The target is a PqqD family protein from [Ruminococcus] lactaris. Its binding site pairs an exposed strand with a largely hydrophobic patch on neighboring helices.

Target sequence: MKIKEGYILDEIGDQKVAISLKCGENDFSEMIKLNEIGAFLWEKLSEDIEEEKLVEAVTEAYDIDSATARKDIRSFTETLEKNGILER

Starting nanobody: EVQLVESGGGLVQPGGSLTLSCAASGSTSSIDAMAWYRQAPGKKRELVAEITRGGSTKYMDSVKGRFTISRDNAKNSVYLQMNSLRAEDTAVYYCAAGVSDSFLTIYPHWGQGTLVTVSS

The two are predicted to dock like this:
Amino acid sequence: MKIKEGYILDEIGDQKVAISLKCGENDFSEMIKLNEIGAFLWEKLSEDIEEEKLVEAVTEAYDIDSATARKDIRSFTETLEKNGILER
Amino acid sequence: EVQLVESGGGLVQPGGSLTLSCAASGSTSSIDAMAWYRQAPGKKRELVAEITRGGSTKYMDSVKGRFTISRDNAKNSVYLQMNSLRAEDTAVYYCAAGVSDSFLTIYPHWGQGTLVTVSS
């Protein structure tokens, strides 16, 4: 699974944001605010990655268990998929 | 499809007050988060205030205590009460609507913007 093409990760103030750049539209046709963990997941999903590898990456970087990481990852990726941002 | 229409912008003196309104229409049942962003010439568009369907709010530091965001879920409308206005509040104000989760908020819907000018 992978984030679709056309997003740029940026920082506005202390806030991490992903911005959709679409030809023929304004500069900010879609804006995605990300917290620290959200930005970490976003960067890992910029390349094709399996859910189990994403769970491993989270549990290695943060002090949380695999069950919690899996639940959080599924919530995050389902939200992206529902909004047309994720490729499976 | 979601359409957002802002109103209430104008010219105001420093220390004055203004109320912005934004009405959402169309397929609004999926909207959870609504927000006001602003953009001054030569600057990046920045979050001013945000409110969820449940009434949770967030403000940028420079507007805390001066601006109040509110929403009317029955009317699918969001409001920004701006008090104690300053010259640095001069910008085009944009209404945004989208969905919120524990890790992200997605704003795919934007209005055309309404100009607020604070000038002595």
């Amino acid at each position: 699974m992978k984030i679709k093409e056309g997003y740029i990760l940026d920082e506005i103030g202390d806030q991490k944001v992903a911005i959709s750049l679409k030809c023929g539209e304004n500069d900010f046709s879609e804006m995605i605010k990300l917290n620290e963990i959200g930005a970490f997941l976003w960067e890992k999903l910029s390349e094709d990655i399996e859910e189990e590898k994403l769970v491993e990456a989270v549990t290695e970087a943060y002090d949380i268990d695999s069950a919690t990481a899996r639940k959080d990852i599924r919530s995050f990726t389902e939200t992206l998929e529902k909004n047309g941002i994720l490729e499976r | 499809e979601v359409q957002l229409v802002e109103s209430g912008g104008g010219l105001v003196q420093p220390g004055g007050s203004l109320t912005l309104s934004c009405a959402a229409s169309g397929s609004t049942s999926s909207i959870d988060a609504m927000a006001w962003y602003r953009q001054a010439p030569g600057k990046k568009r920045e979050l001013v205030a945000e409110i969820t369907r449940g009434g949770s709010t967030k403000y940028m530091d420079s507007v805390k205590g001066r601006f109040t965001i509110s929403r009317d879920n029955a009317k699918n409308s969001v409001y920004l009460q701006m008090n104690s206005l300053r010259a640095e509040d001069t910008a085009v104000y944009y209404c945004a609507a989208g969905v919120s989760d524990s890790f992200l908020t997605i704003y795919p819907h934007w209005g055309q913007g309404t100009l607020v000018t604070v000038s002595s």

Every structure and binding outcome here is a prediction, with no measurement behind it. Numbering is sequential along each chain, and residues belong to the binder unless marked as the target's.

The nanobody's CDR3 runs beside the strand, with Phe103, Thr105 and Tyr107 making backbone hydrogen bonds to target Asn35, Lys33 and Met31. Each mutant is built from and compared with the reference, the best design so far, initially the starting nanobody.

## Mutant 1

Asp101 to Lys replaces a hydrogen-bond partner of target Ser75 and Thr79, while Phe103 to Leu replaces a ring against target Asn35, Ile37, Asp72 and Phe76. Predicted affinity is about level, so the reference stays. Lys101 only grazes the helix, but Leu103 keeps the ring's partners, suggesting that aromaticity is dispensable here.

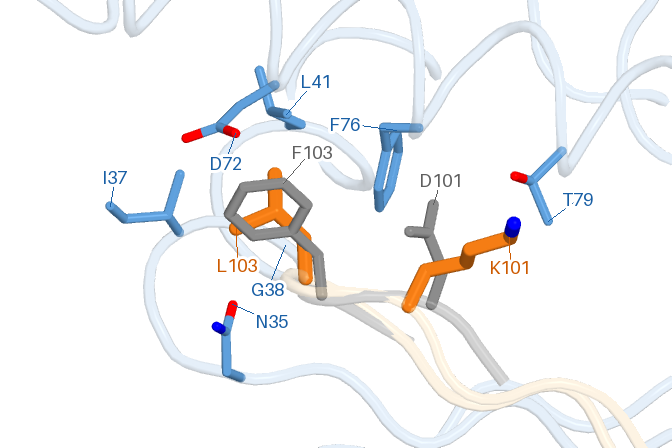
Phe103 to Leu and Asp101 to Lys (old side chains gray, new orange), with target Ile37, Phe76 and Thr79 (blue). The close-ups each come from a single predicted structure, whose polar contacts are dashed; the text counts only contacts that most of the models share.

## Mutant 2

Glu50 to Thr removes CDR2's salt bridge to target Lys33. Ile106 to Phe alters packing against target Glu30, Ile32, Asn83 and Ile85, and Tyr107 to Thr sits opposite target Met31. The mutant underperforms badly in silico. No reliable pose emerges, leaving the cause unresolved.

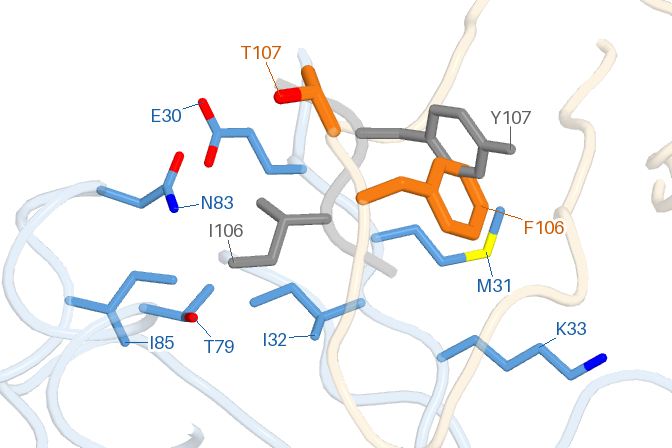
Ile106 to Phe and Tyr107 to Thr, with target Met31, Ile32 and Asn83.

## Mutant 3

Asp101 to Lys, Phe103 to Arg and Tyr107 to Lys replace partners of target Ser75, Phe76 and Met31, respectively. Predicted affinity falls steeply, and the binder cannot be placed confidently. Charge in the hydrophobic site of residue 103 is one plausible cost.

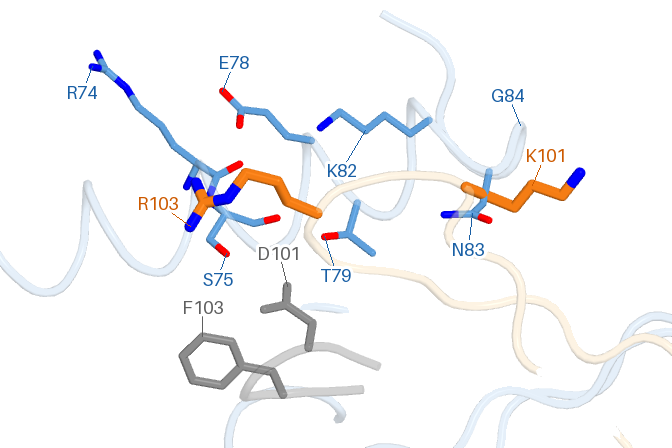
Phe103 to Arg and Asp101 to Lys, overlaid on the reference pose, with target Ser75 and Thr79.

## Mutant 4

Glu50 to Trp removes the bridge to target Lys33, while Phe103 to Ser and Ile106 to Asn replace contacts with target Phe76 and Ile32. The calculation strongly disfavors the combination and finds no dependable pose. Losing charge pairing and hydrophobic packing together probably leaves too little anchorage.

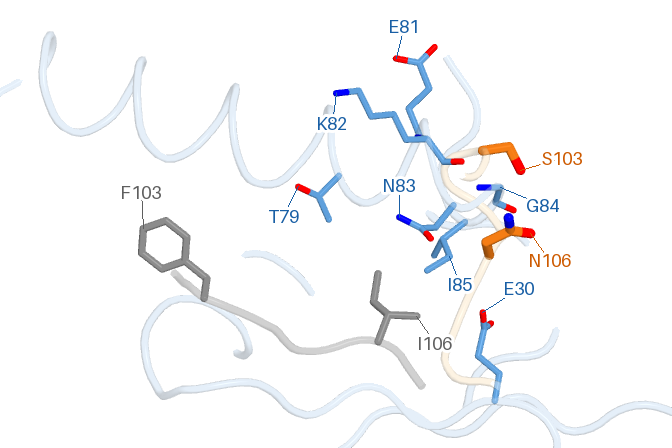
Phe103 to Ser and Ile106 to Asn, overlaid on the reference pose, with target Glu30 and Asn83.

## Mutant 5

Val99 to His changes a residue skimming target Asn83, Leu104 to Thr one nestled against target Ile32, Phe76 and Thr79, and Thr105 to Tyr one paired with target Lys33. By the model, binding is far less likely. The pose shifts: His99 meets target Ser75 and Thr79, Thr104 meets target Ile37, and Tyr105 spans target Lys33 to Asn35. A small, polar residue 104 may no longer hold the loop in register.

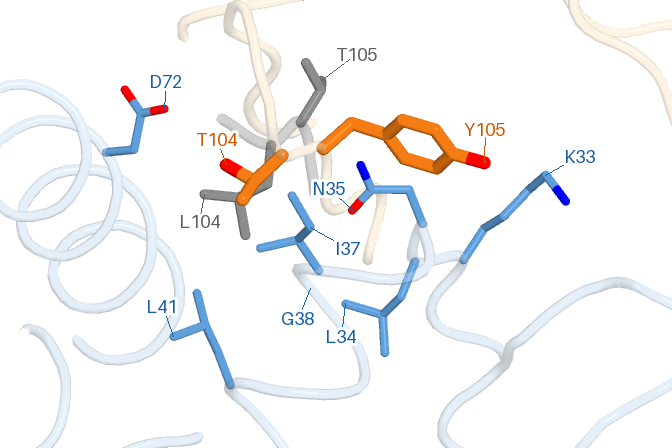
Leu104 to Thr and Thr105 to Tyr, with the old binder overlaid on the new pose beside target Lys33 and Ile37.

## Mutant 6

Lys58 to Gln removes a CDR2 positive charge near target Lys33, and Thr105 to Tyr enlarges that lysine's backbone partner. Asp101 to Leu gives up bonds to target Ser75 and Thr79. The set is predicted to weaken binding greatly. Without a trustworthy pose, contacts offer no explanation.

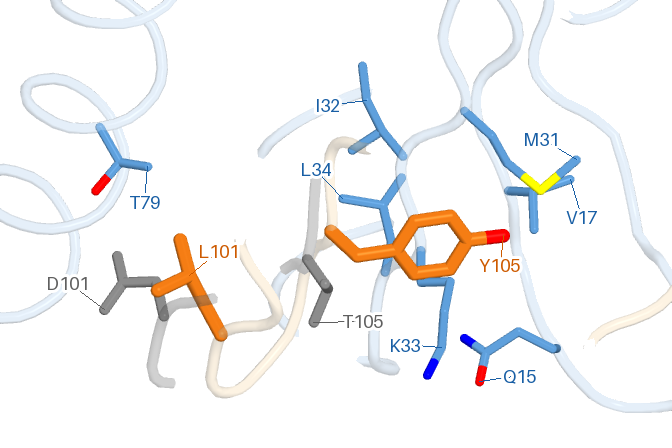
Thr105 to Tyr and Asp101 to Leu, overlaid on the reference pose, with target Lys33 and Thr79.

## Mutant 7

Tyr107 to Thr and Pro108 to Glu change the residues against target Met31 and Glu30. Computed affinity drops sharply, and the placement is uncertain. Glu108 might repel target Glu30, though losing the tyrosine could matter as much.

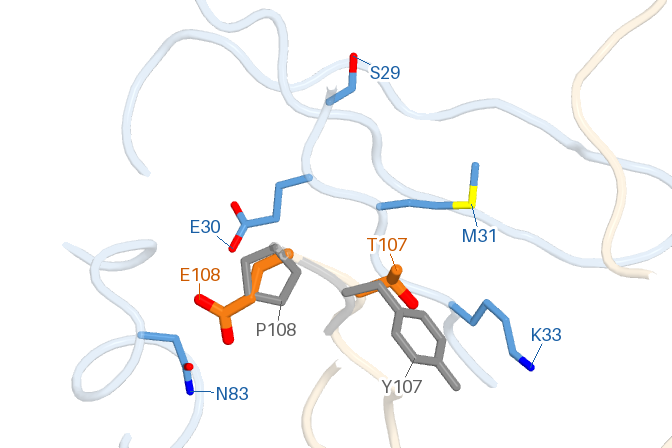
Tyr107 to Thr and Pro108 to Glu, with target Glu30 and Met31.

## Mutant 8

Phe103 to Tyr, Thr105 to Pro and Tyr107 to His alter the backbone partners of target Asn35, Lys33 and Met31. This mutant is heavily disfavored by the calculation, with no convincing pose. Proline lacks an amide hydrogen and may interrupt the strand pairing.

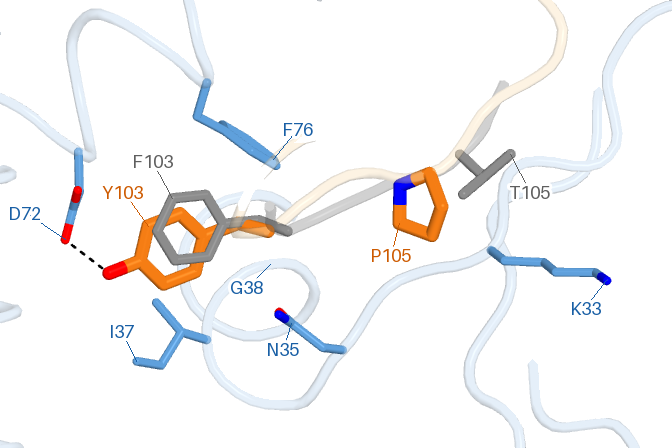
Phe103 to Tyr and Thr105 to Pro, with target Lys33, Asn35 and Phe76.

## Mutant 9

Val99 to Asn changes a glancing contact with target Asn83, and Pro108 to Tyr replaces a ring resting on target Glu30. Predicted affinity falls. Asn99 finds no steady partner, Tyr108 only brushes the surface, and Leu104 and Ile106 lose target Ile32 and Ile85, respectively. Bulk at 108 may displace the loop.

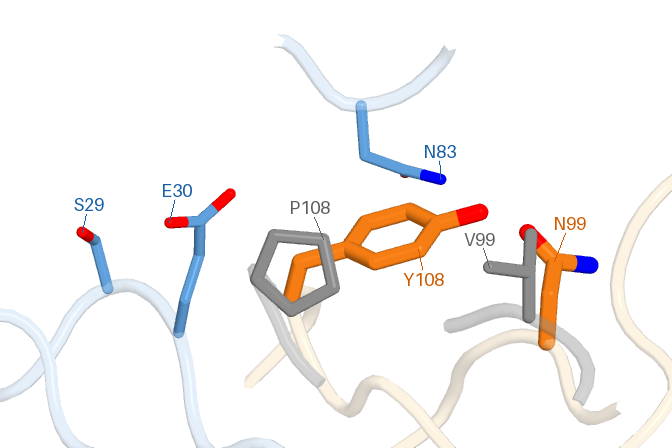
Pro108 to Tyr and Val99 to Asn, with target Glu30 and Asn83.

## Mutant 10

Val99 to Thr lies near target Asn83, while Ser102 to Pro and Phe103 to Trp change residues hydrogen-bonded to target Asn35. The mutant underperforms in silico. Those bonds survive and Trp103 also reaches target Leu41 and Ile73, but packing on target Ile32 and Ile85 is lost. The larger ring or the rigid proline may distort the loop.

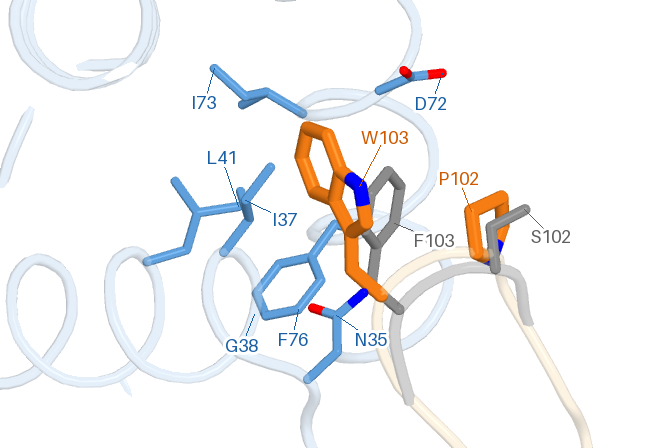
Phe103 to Trp and Ser102 to Pro, with target Asn35, Leu41 and Ile73.

## Mutant 11

Phe103 to Tyr adds a hydroxyl to the ring beside target Asp72, and Pro108 to Leu replaces a contact with target Glu30. Modelled binding barely moves, and the reference stands. Tyr103 hydrogen-bonds to target Asp72 and Leu108 meets target Asn83, gains perhaps offset by reduced packing on target Ile32 and Glu30.

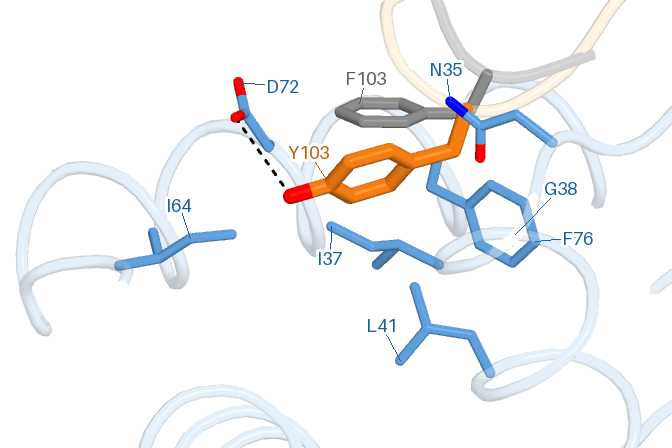
Phe103 to Tyr, with target Leu41, Asp72 and Phe76.

## Mutant 12

Asp101 to Leu removes bonds to target Ser75 and Thr79, and Tyr107 to Phe strips the hydroxyl from target Met31's partner. Predicted affinity plunges. Leu101 rests on target Thr79 and Phe107 keeps its backbone bond, while Leu104 loses target Ile32 and Ile106 loses target Glu30. These modest shifts do not explain so large a fall.

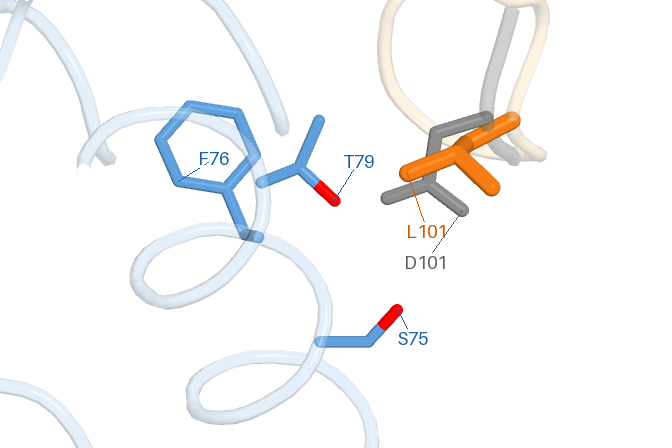
Asp101 to Leu, with target Ser75, Phe76 and Thr79.

## Mutant 13

Glu50 to Asn and Lys58 to Asp rearrange the charges around target Lys33, alongside Tyr107 to Trp opposite target Met31. The model makes binding much less likely. Asp58 takes over the salt bridge, Asn50 scarcely reaches the lysine, and Trp107 lies against target Met31. An acid at 58 may be no substitute for Glu50, or tryptophan may suit the loop poorly.

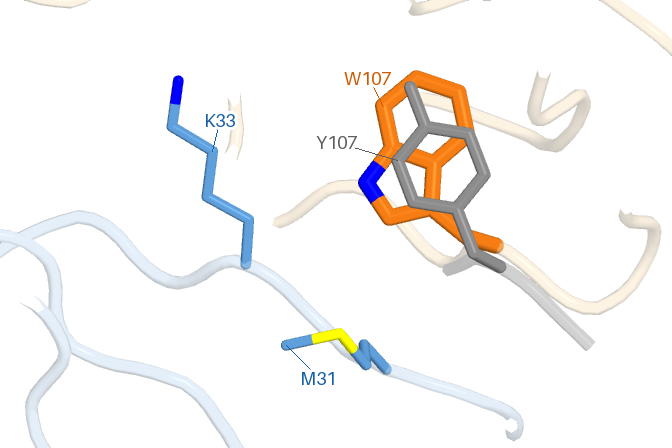
Tyr107 to Trp, with target Met31 and Lys33.

## Mutant 14

Lys58 to Tyr removes the like charge near target Lys33, and Phe103 to Met replaces the ring against target Ile37 and Phe76. The calculation shows no clear preference, so neither is kept. Tyr58 hydrogen-bonds to target Asp14 and Gln15. Met103 retains the ring's partners and adds target Leu41, suggesting that a flexible hydrophobic chain suffices.

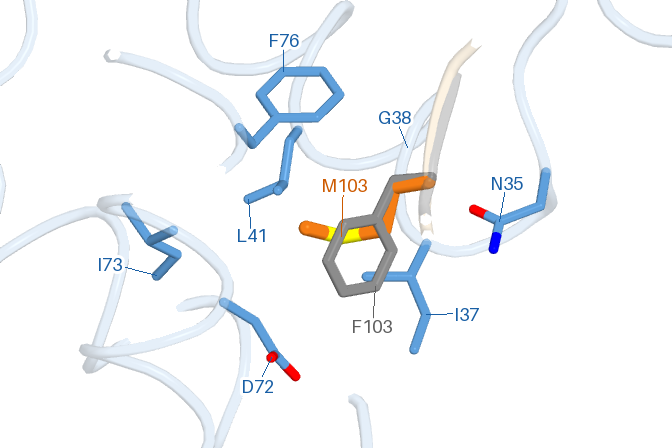
Phe103 to Met, with target Ile37, Leu41 and Phe76.

## Mutant 15

Ser102 to Tyr and Thr105 to Trp enlarge partners of target Asn35 and Lys33, while Leu104 to Met lengthens the chain against target Ile32, Phe76 and Thr79. Together they are predicted to weaken binding. The backbone bonds persist and Met104 adds target Leu80, but Phe103 loses its packing on target Asn35. The new aromatics gain no partners and may crowd the loop.

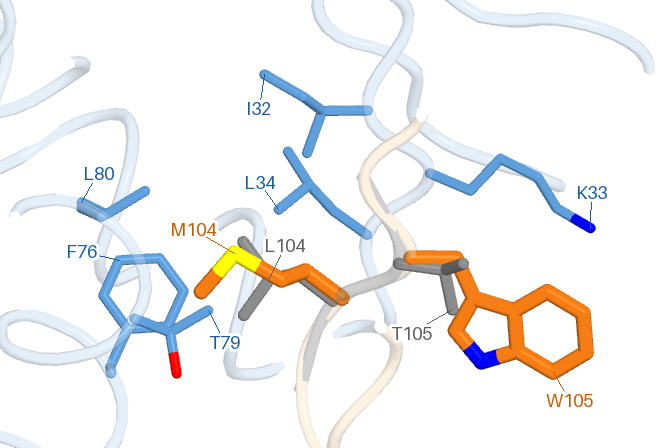
Leu104 to Met and Thr105 to Trp, with target Lys33, Phe76 and Leu80.

## Mutant 16

Glu50 to Arg and Thr105 to Met change the salt-bridge and backbone partners of target Lys33. In silico, the mutant underperforms severely and has no well-defined pose. Turning attraction to the lysine into repulsion is a likely contributor.

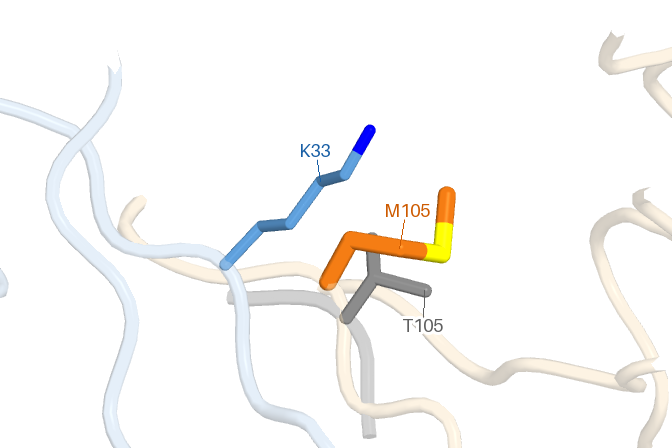
Thr105 to Met, with target Lys33.

## Mutant 17

Leu104 to Met changes the contact with target Ile32, Phe76 and Thr79, and Pro108 to Ala that with target Glu30. Predicted affinity rises, and both changes enter the reference. Met104 keeps leucine's partners and adds target Leu34 and Leu80, while Ala108 still touches target Glu30. Fuller hydrophobic packing may help, in which case mutant 15's other changes masked it, but alanine could also contribute.

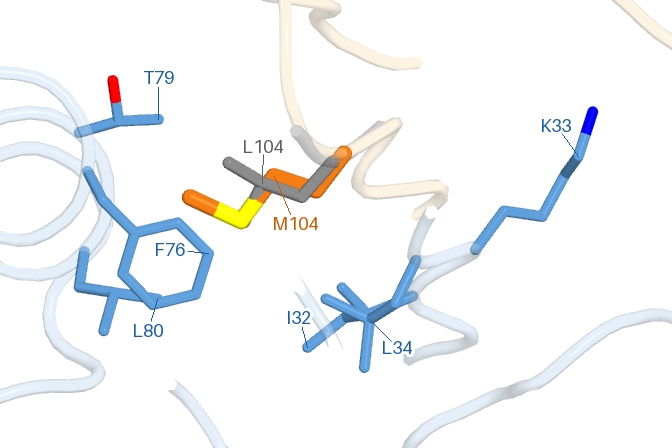
Leu104 to Met, with target Ile32, Leu34, Phe76 and Leu80.

## Mutant 18

Lys58 to Asn removes the positive charge near target Lys33. Ser102 to Arg changes a residue whose backbone bonds to target Asn35, and Phe103 to Leu replaces the ring against target Ile37, Asp72 and Phe76. The mutant outperforms the reference in silico and replaces it. Arg102 forms a salt bridge with target Asp72, Leu103 keeps the ring's partners, and Asn58 hardly contacts target Lys33. Better charge matching is a likely reason, though no change is isolated.

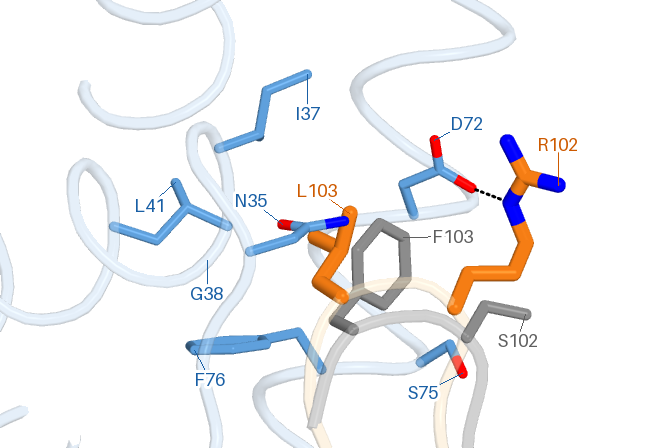
Phe103 to Leu and Ser102 to Arg, with target Asn35, Asp72 and Phe76.

## Mutant 19

Asp101 to Ile removes a hydrogen bond to target Ser75, and Leu103 to Ile reshapes the contact with target Ile37 and Phe76. Predicted binding is essentially unchanged, and neither is carried forward. Ile101 lies against target Ser75 and Phe76, and Ile103 adds target Gly38, but Arg102 loses its backbone bond to target Asn35. Added packing may balance the lost hydrogen bonds.

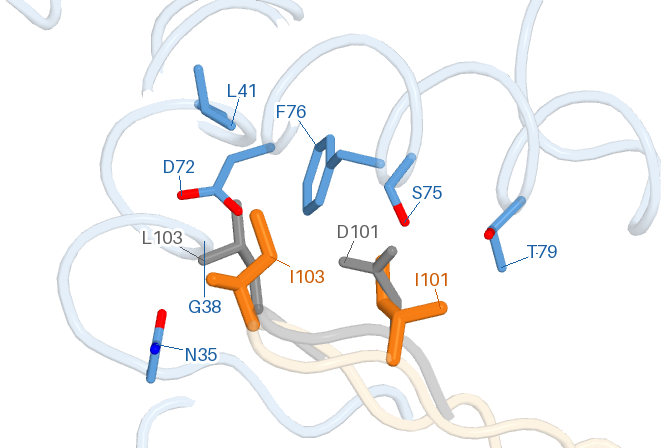
Leu103 to Ile and Asp101 to Ile, with target Gly38, Ser75 and Phe76.

## What this target wants

The best design is mutant 18, which carries Lys58 to Asn, Ser102 to Arg, Phe103 to Leu, Leu104 to Met and Pro108 to Ala. The calculation favors it far above the start and models its interface confidently.

Final sequence: EVQLVESGGGLVQPGGSLTLSCAASGSTSSIDAMAWYRQAPGKKRELVAEITRGGSTNYMDSVKGRFTISRDNAKNSVYLQMNSLRAEDTAVYYCAAGVSDRLMTIYAHWGQGTLVTVSS

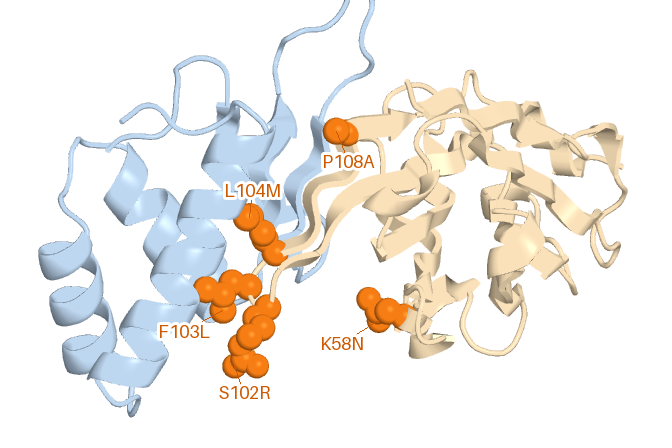
The final complex, with the target pale blue, the binder pale orange and the changed side chains as orange spheres.

The predictions favor a CDR3 that pairs its backbone with the target through residues 103, 105 and 107 while covering the hydrophobic patch. Position 103 suits a moderately sized, largely nonpolar side chain, aromatic or not. Methionine at 104 reaches target Leu34 and Leu80, Ile106 covers target Ile32 and Ile85, and a small residue fits at 108. Around this core, the favored charges complement the target's: Glu50 with target Lys33, Arg102 with target Asp72 and framework Lys44 with target Asp10, leaving 58 neutral.

The predictions argue against charged or small polar residues in the hydrophobic core, and against bulk or proline at 105. Every mutant replacing Glu50 or Tyr107 fares far worse in the calculation, always alongside other changes, so keeping both is the cautious choice.